Minibinder edits against a 4'-phosphopantetheinyl transferase

The target is a 4'-phosphopantetheinyl transferase family protein from Pareuzebyella sediminis: MELQEGKAHVWYFSIDQFSGKFDTFKNVLSHDEIDKASTFKFEKDQNISVLSRGLLKMISAEYLGIKADMIDLKYGTFGKPFYANSTSNFLKFNVSHSGNYIVLAFTKDSEIGVDVELIKRNFNVLDIAQNFFSIEEIKSLKTFEKSERVEAFFRCWTRKEAFIKAKGSGLSFPLDAFTVSLDKDNAELLRTEWDLEERKEWRLFSFVPAKEYVGGLLVNKKIHSIEYFDFDFFKSRSMLTE

The starting design is a 70-residue minibinder: MRYDDDDEDEDDDDEELAFELYKKIKSLMAKLIEAADNGEDNDELEEEFEEVVKEYREVRERLRRRRRRR

In silico complex, binder last:
Amino acid sequence: MELQEGKAHVWYFSIDQFSGKFDTFKNVLSHDEIDKASTFKFEKDQNISVLSRGLLKMISAEYLGIKADMIDLKYGTFGKPFYANSTSNFLKFNVSHSGNYIVLAFTKDSEIGVDVELIKRNFNVLDIAQNFFSIEEIKSLKTFEKSERVEAFFRCWTRKEAFIKAKGSGLSFPLDAFTVSLDKDNAELLRTEWDLEERKEWRLFSFVPAKEYVGGLLVNKKIHSIEYFDFDFFKSRSMLTE
Amino acid sequence: MRYDDDDEDEDDDDEELAFELYKKIKSLMAKLIEAADNGEDNDELEEEFEEVVKEYREVRERLRRRRRRR
């Protein structure tokens, strides 16, 4: 599996497509990863934990040319995972889950953050945004018609989360000290208050993995395009034996 | 400068605190959204969220000032 310079690969999966197959993914997990999955109260959450990590390792194996069960992860100071083997660290990844969807994103030698959210329509997004978004984002959100505000809120949320995750340290800047666009067709990092030039080093993408979902991807500016991959492609590569 | 010389022996502690507060902000935001979906009263969650966000901003400002000396 080739990942060219300047490209990001985004994989998205419906969890339902793996019904009855979750135990297959345990074969590539470490004891610690299996133990972590077991800490969840509900079987659904245990299965999602196993599936998410299993997909990560199996897809990583295709890029790295090593066996999936030989892939070990380390965690940075702030909990962002990366490959333990230093010869694999040219490959960067990030993972997100919401509702029925798992999203995995990969780049070569670029910082990366991805976030996906199921759009939940039964709440007051302005109340939440007032405590979390920048002043500019709150003003922008209020300009949308009420019927569109929930979608605009989740576009903002996923774009902000993608940036925070891409930074990996996330903790050197306030949540309201950077501004993303809320526009459906124009995802952009608009302002970084701590360094007005930093926004130029990043590139923000939005994507829609399925109806009622929205995703954000943040990468370094050298990444100029995304390729998308799904279950049919994953299955065609014989990553799943059935 | 003086921020580095004062009580700033705790720079690593502030980085760790900022990370813990960030994790708490994400958790509270998810709870607020779920509570709103269920039509539940969330005044206590909103108050806690505001307090944690305020503390996060204060810690972040301390860290930002120290990094300007780099």
């Amino acid at each position: 599996m080739e990942l060219q310079e300047g490209k990001a690969h985004v994989w998205y999966f419906s969890i339902d497509q793996f019904s009855g197959k979750f135990d297959t993914f345990k074969n590539v997990l470490s004891h610690d990863e299996i133990d972590k999955a077991s800490t969840f109260k509900f079987e659904k959450d245990q299965n999602i934990s196993v599936l998410s990590r299993g997909l990560l390792k199996m897809i990583s194996a295709e890029y790295l040319g090593i066996k999936a069960d030989m892939i070990d992860l380390k965690y940075g100071t702030f909990g962002k995972p990366f490959y333990a083997n230093s010869t694999s660290n040219f490959l960067k990844f990030n993972v997100s889950h919401s509702g029925n969807y798992i999203v995995l994103a990969f780049t070569k030698d670029s910082e990366i953050g991805v976030d996906v959210e199921l759009i939940k329509r039964n709440f007051n997004v302005l109340d939440i945004a007032q405590n979390f978004f920048s002043i500019e984002e709150i003003k922008s959100l209020k300009t949308f018609e009420k019927s569109e505000r929930v979608e605009a809120f989740f576009r903002c949320w996923t774009r902000k989360e993608a940036f925070i995750k891409a930074k990996g340290s996330g903790l050197s800047f306030p949540l309201d000290a950077f501004t993303v666009s809320l526009d459906k067709d124009n995802a952009e990092l608009l302002r970084t208050e701590w360094d007005l030039e930093e926004r130029k080093e990043w590139r923000l993408f939005s994507f829609v993995p399925a109806k009622e979902y929205v995703g954000g991807l943040l990468v370094n500016k050298k990444i100029h395009s995304i390729e998308y991959f799904d279950f049919d492609f994953f299955k065609s590569r014989s990553m799943l034996t059935e | 400068m003086r921020y580095d010389d004062d009580d700033e022996d705790e720079d690593d502690d502030d980085e760790e605190l900022a990370f813990e507060l960030y994790k708490k902000i994400k958790s509270l935001m998810a709870k607020l959204i779920e509570a709103a979906d269920n039509g539940e009263d969330n005044d206590e969650l909103e108050e806690e969220f505001e307090e944690v966000v305020k503390e996060y901003r204060e810690v972040r400002e301390r860290l930002r000032r120290r990094r300007r000396r780099r």

The site combines target helix residues, including I128, N131, F132, W157 and E161, with strand residue E117 and loops around F78, K120 to F123 and G170 to P174. All structures and binding outcomes here come from a prediction model, not from measurement. Each trial edits the baseline, the best design so far. The first baseline is the starting design, which the model cannot place reliably on the target.

Trial 1 makes Y22H in the binder's first helix, and predicted affinity is about the same. Neither ring gives a dependable pose, so there are no contacts to compare.

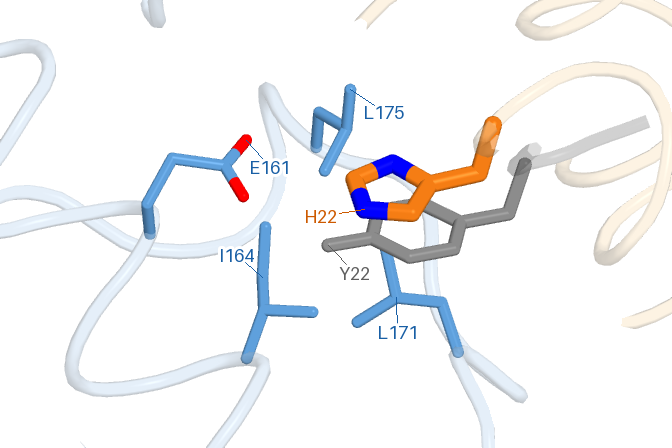
Y22H near target E161, I164, L171 and L175, with the old side chain gray, the new one orange and target residues blue. Here and below, any dashes link polar atoms that lie close in one sampled model; the description keeps to bonds found in a majority of the models.

Trial 2, E15F+Y22L in the same helix, ranks level with the baseline. Placement remains uncertain, so the result says little about either position.

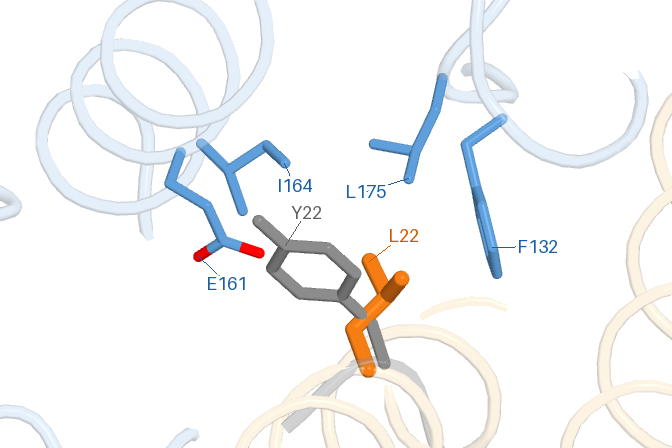
Y22L near target F132, E161, I164 and L175, with the old binder laid onto the new pose.

Trial 3 combines E34S in the first helix with R60Y in the second, and predicted affinity increases. A defined pose emerges: S34 hydrogen-bonds to target K120, and Y60 lies against target S172, F173 and P174. An aromatic ring plausibly suits this proline-containing loop better than a flexible, charged arginine, but neither edit is tested alone. Both are carried forward.

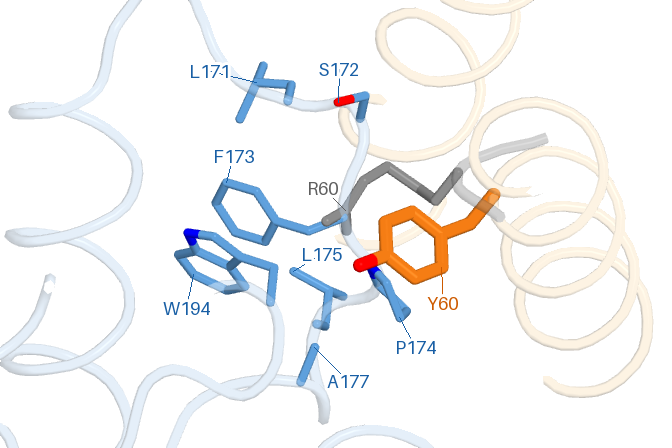
R60Y beside target L171, S172, F173, P174 and L175.

Trial 4, F19L+Y22F, ranks lower. In the baseline, binder F19 rests on target F78, while Y22 sits against target I164, L171 and L175 and hydrogen-bonds to E161. After the edits, the pose is uncertain again. Losing the tyrosine hydroxyl, the ring at 19, or both could be responsible.

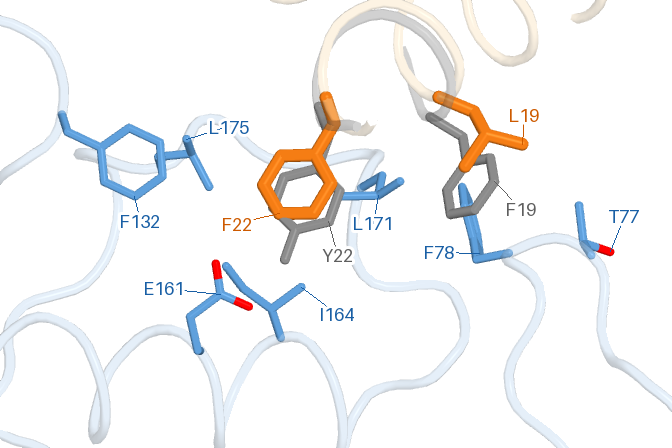
F19L+Y22F among target F78, F132, E161, I164, L171 and L175.

With F49N+L63I in the second helix, trial 5 leaves predicted affinity essentially unchanged. Binder F49 lies against target N131, which N49 only grazes, and position 63 gives up a faint contact with target S172. Neither contact seems to contribute much at this stage, and the baseline stays.

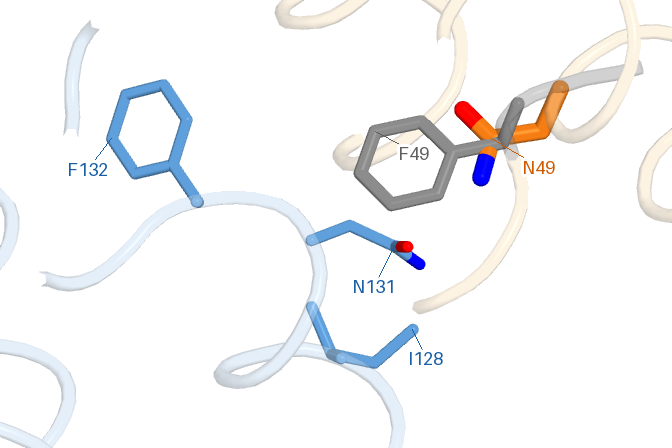
F49N near target I128, N131 and F132.

In trial 6, F19L+Y60N, predicted affinity decreases. L19 still meets target F78, but N60 only brushes P174, where tyrosine covered target S172 to P174. The binder shifts, gaining contacts with target F42, K44 and D45 while its M29 leaves target I128 and F132 and its S34 leaves K120. The small polar asparagine probably supports the loop poorly, although F19L may share the cost.

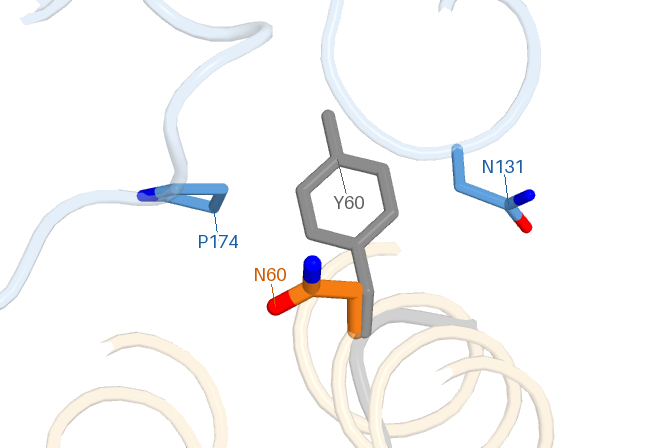
Y60N near target N131 and P174, with the old binder laid onto the new pose.

Trial 7 makes A36E in the first helix and ranks lower. Alanine sits against target F123, whereas glutamate forms a salt bridge with target K120. The pose moves, and binder S34 loses its hydrogen bond to that lysine. The new charge pair apparently does not repay the loss of a compact nonpolar fit.

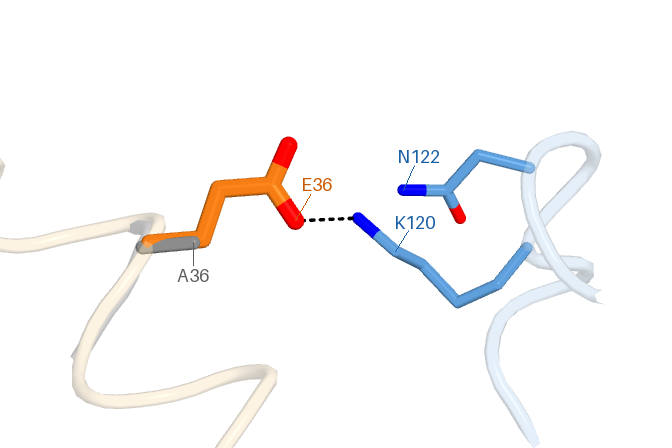
A36E near target K120 and N122, with the old binder laid onto the new pose.

Predicted affinity is lower for trial 8, F49Y. The contact with target N131 gives way to glancing ones with I128, N131 and F132. Binder Y22 and Y56 gain packing against target E161 and F132, respectively, but M29 loses F132 and S34 loses K120. Since the smaller asparagine was tolerated in trial 5, the trouble may be room for the added hydroxyl rather than polarity itself.

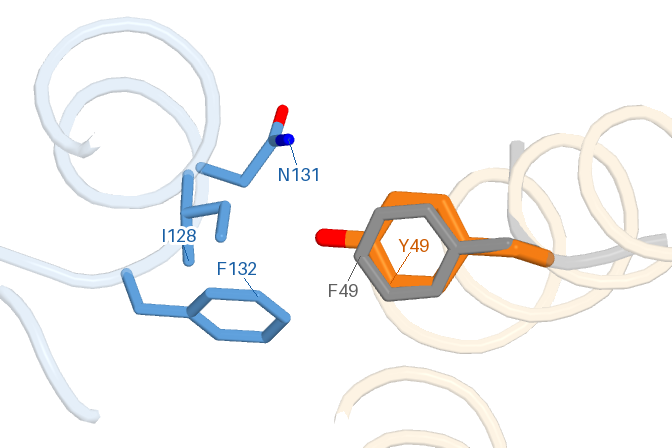
F49Y beside target I128, N131 and F132, with the old binder laid onto the new pose.

Trial 9, Y56M in the second helix, also ranks lower. Tyrosine lies against target P174 and hydrogen-bonds to the backbone of F173, while methionine only skims target L171 and L175. The pose shifts, again separating binder M29 from target F132 and binder S34 from K120. The ring and hydroxyl together likely help hold the binder in place.

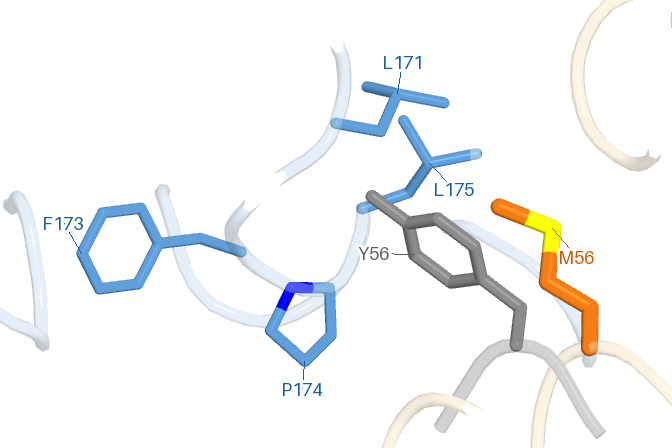
Y56M beside target L171, F173, P174 and L175.

Trial 10 pairs E50D with Y60L, and predicted affinity decreases. Position 50 loses only a marginal contact with target N131. L60 meets target P174 and D176 but leaves S172 and F173, and the shifted binder loses the same M29 and S34 contacts. Taken with trial 6, this suggests that position 60 benefits from a broad ring, though neither trial isolates it.

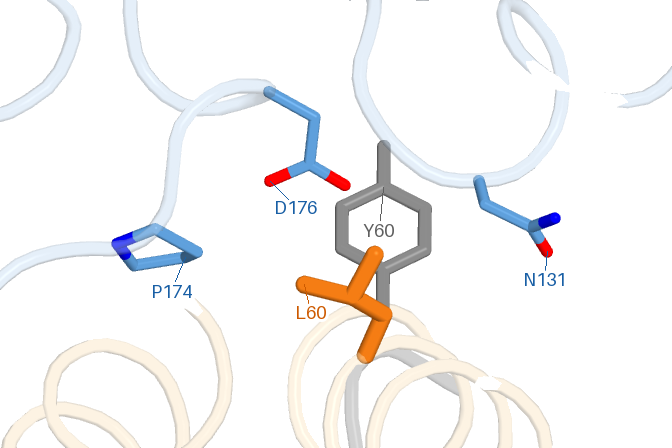
Y60L near target N131, P174 and D176, with the old binder laid onto the new pose.

Trial 11 makes A30Y in the first helix, and predicted affinity increases sharply. Alanine has no lasting contact, whereas tyrosine reaches target E117 and W157, lying against both and hydrogen-bonding to both. It appears to fill unused space while supplying a hydroxyl for the polar groups there. The second helix gains too: F49 meets target F132, and Y56 and R57 hydrogen-bond to the target backbone at L175 and Q130, respectively. A30Y joins the baseline.

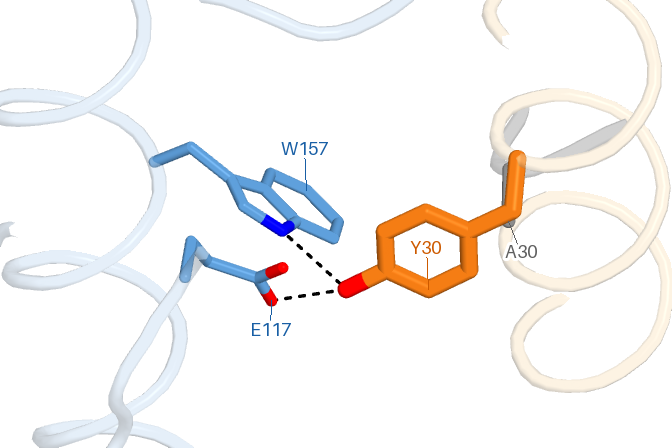
A30Y beside target E117 and W157.

Trial 12, E16L+I25L in the first helix, ranks higher. Slight contacts become real packing, L16 against target F78 and L25 against target F132, although binder R57 loses its bond to target Q130. Leucine should suit an aromatic surface better than glutamate, and its branching may fit at 25 better than isoleucine's. Their separate contributions are unknown, and both are kept.

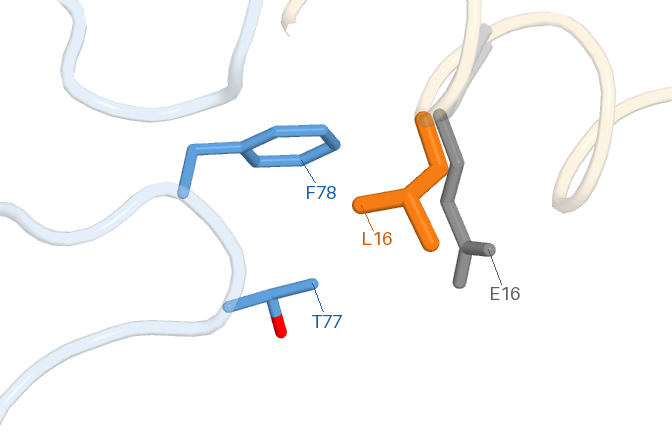
E16L near target T77 and F78.

For trial 13, D7L, predicted affinity holds about steady. Neither side chain at this position near the binder's N-terminus keeps contact with the target, and the edit is not adopted.

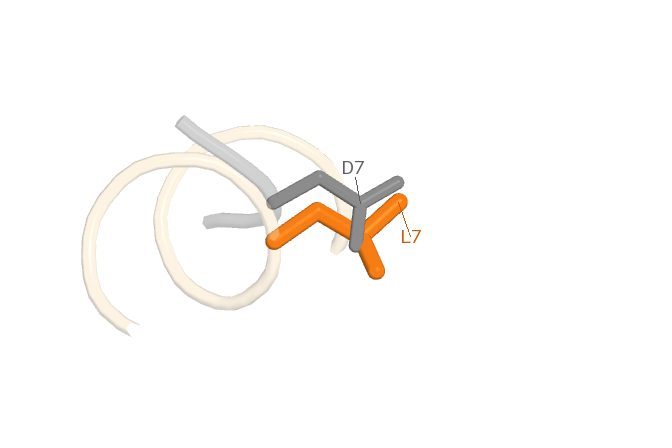
D7L, with no target residue close enough to draw.

With K26H in the first helix, trial 14 ranks lower. Lysine lies along target W157 and forms a salt bridge with target E161, and histidine keeps only the W157 contact. Binder L32 also loses target I128. Shorter and mostly neutral, histidine probably cannot replace lysine's reach and charge.

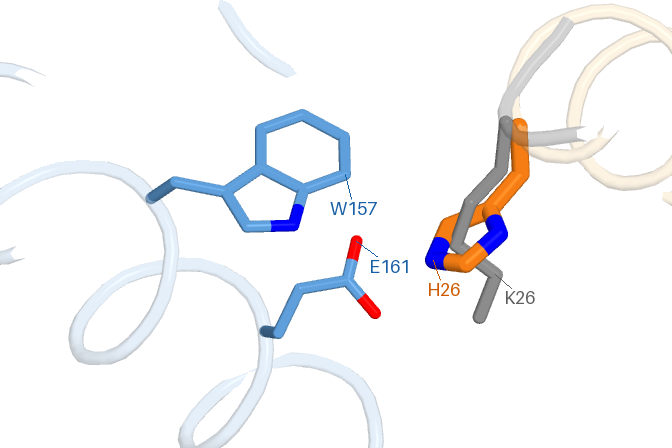
K26H beside target W157 and E161.

Trial 15 makes E15M+M29L, and predicted affinity is lower. M15 still touches target S172 but lacks glutamate's hydrogen bond to it. L29 meets the same target residues as methionine: I128, F132 and W157. The lost bond is the visible difference, but a poorer leucine fit cannot be excluded.

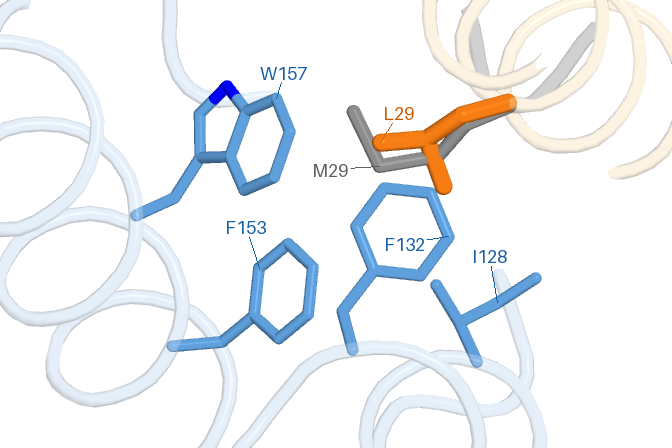
M29L among target I128, F132, F153 and W157.

The best design is that of trial 12, carrying E16L+I25L+A30Y+E34S+R60Y. It has a confidently predicted interface and ranks far higher than the start: MRYDDDDEDEDDDDELLAFELYKKLKSLMYKLISAADNGEDNDELEEEFEEVVKEYREVYERLRRRRRRR

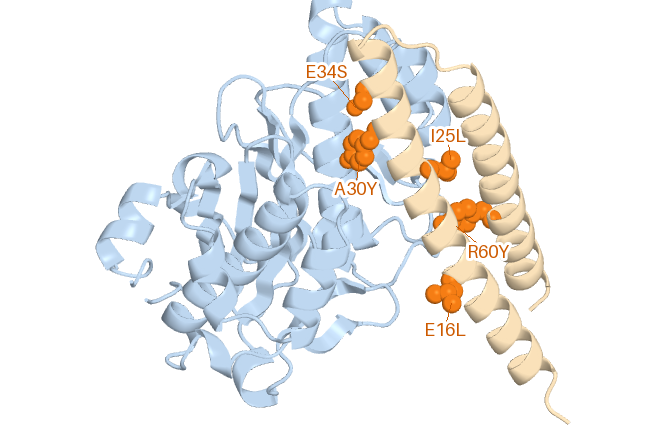
The final complex, target pale blue and binder pale orange, with side chains that differ from the start as orange spheres.

Against this target, the predictions favor nonpolar packing combined with well-placed polar groups. On the binder's first helix, the clearest preferences are tyrosine at 30, for target E117 and W157, and a long positive side chain at 26, for E161. Binder Y22 also bonds to target E161, while E15 and S34 bond to target S172 and K120. Nonpolar side chains supply the packing: binder L16 and F19 against target F78, binder L25, M29 and L32 across the I128 and F132 patch, and binder I33 and A36 against target F123. On the second helix, the predictions favor tyrosines at 56 and 60, whose rings cover the target loop around P174 and which hydrogen-bond to its backbone.

They disfavor glutamate at 36, tyrosine at 49, methionine at 56 and histidine at 26. Paired edits also argue, less firmly, against losing the ring at 60 or the hydrogen-bonding groups at 15 and 22. A new salt bridge or extra contact is not favored when it comes with the loss of those that already seat the binder.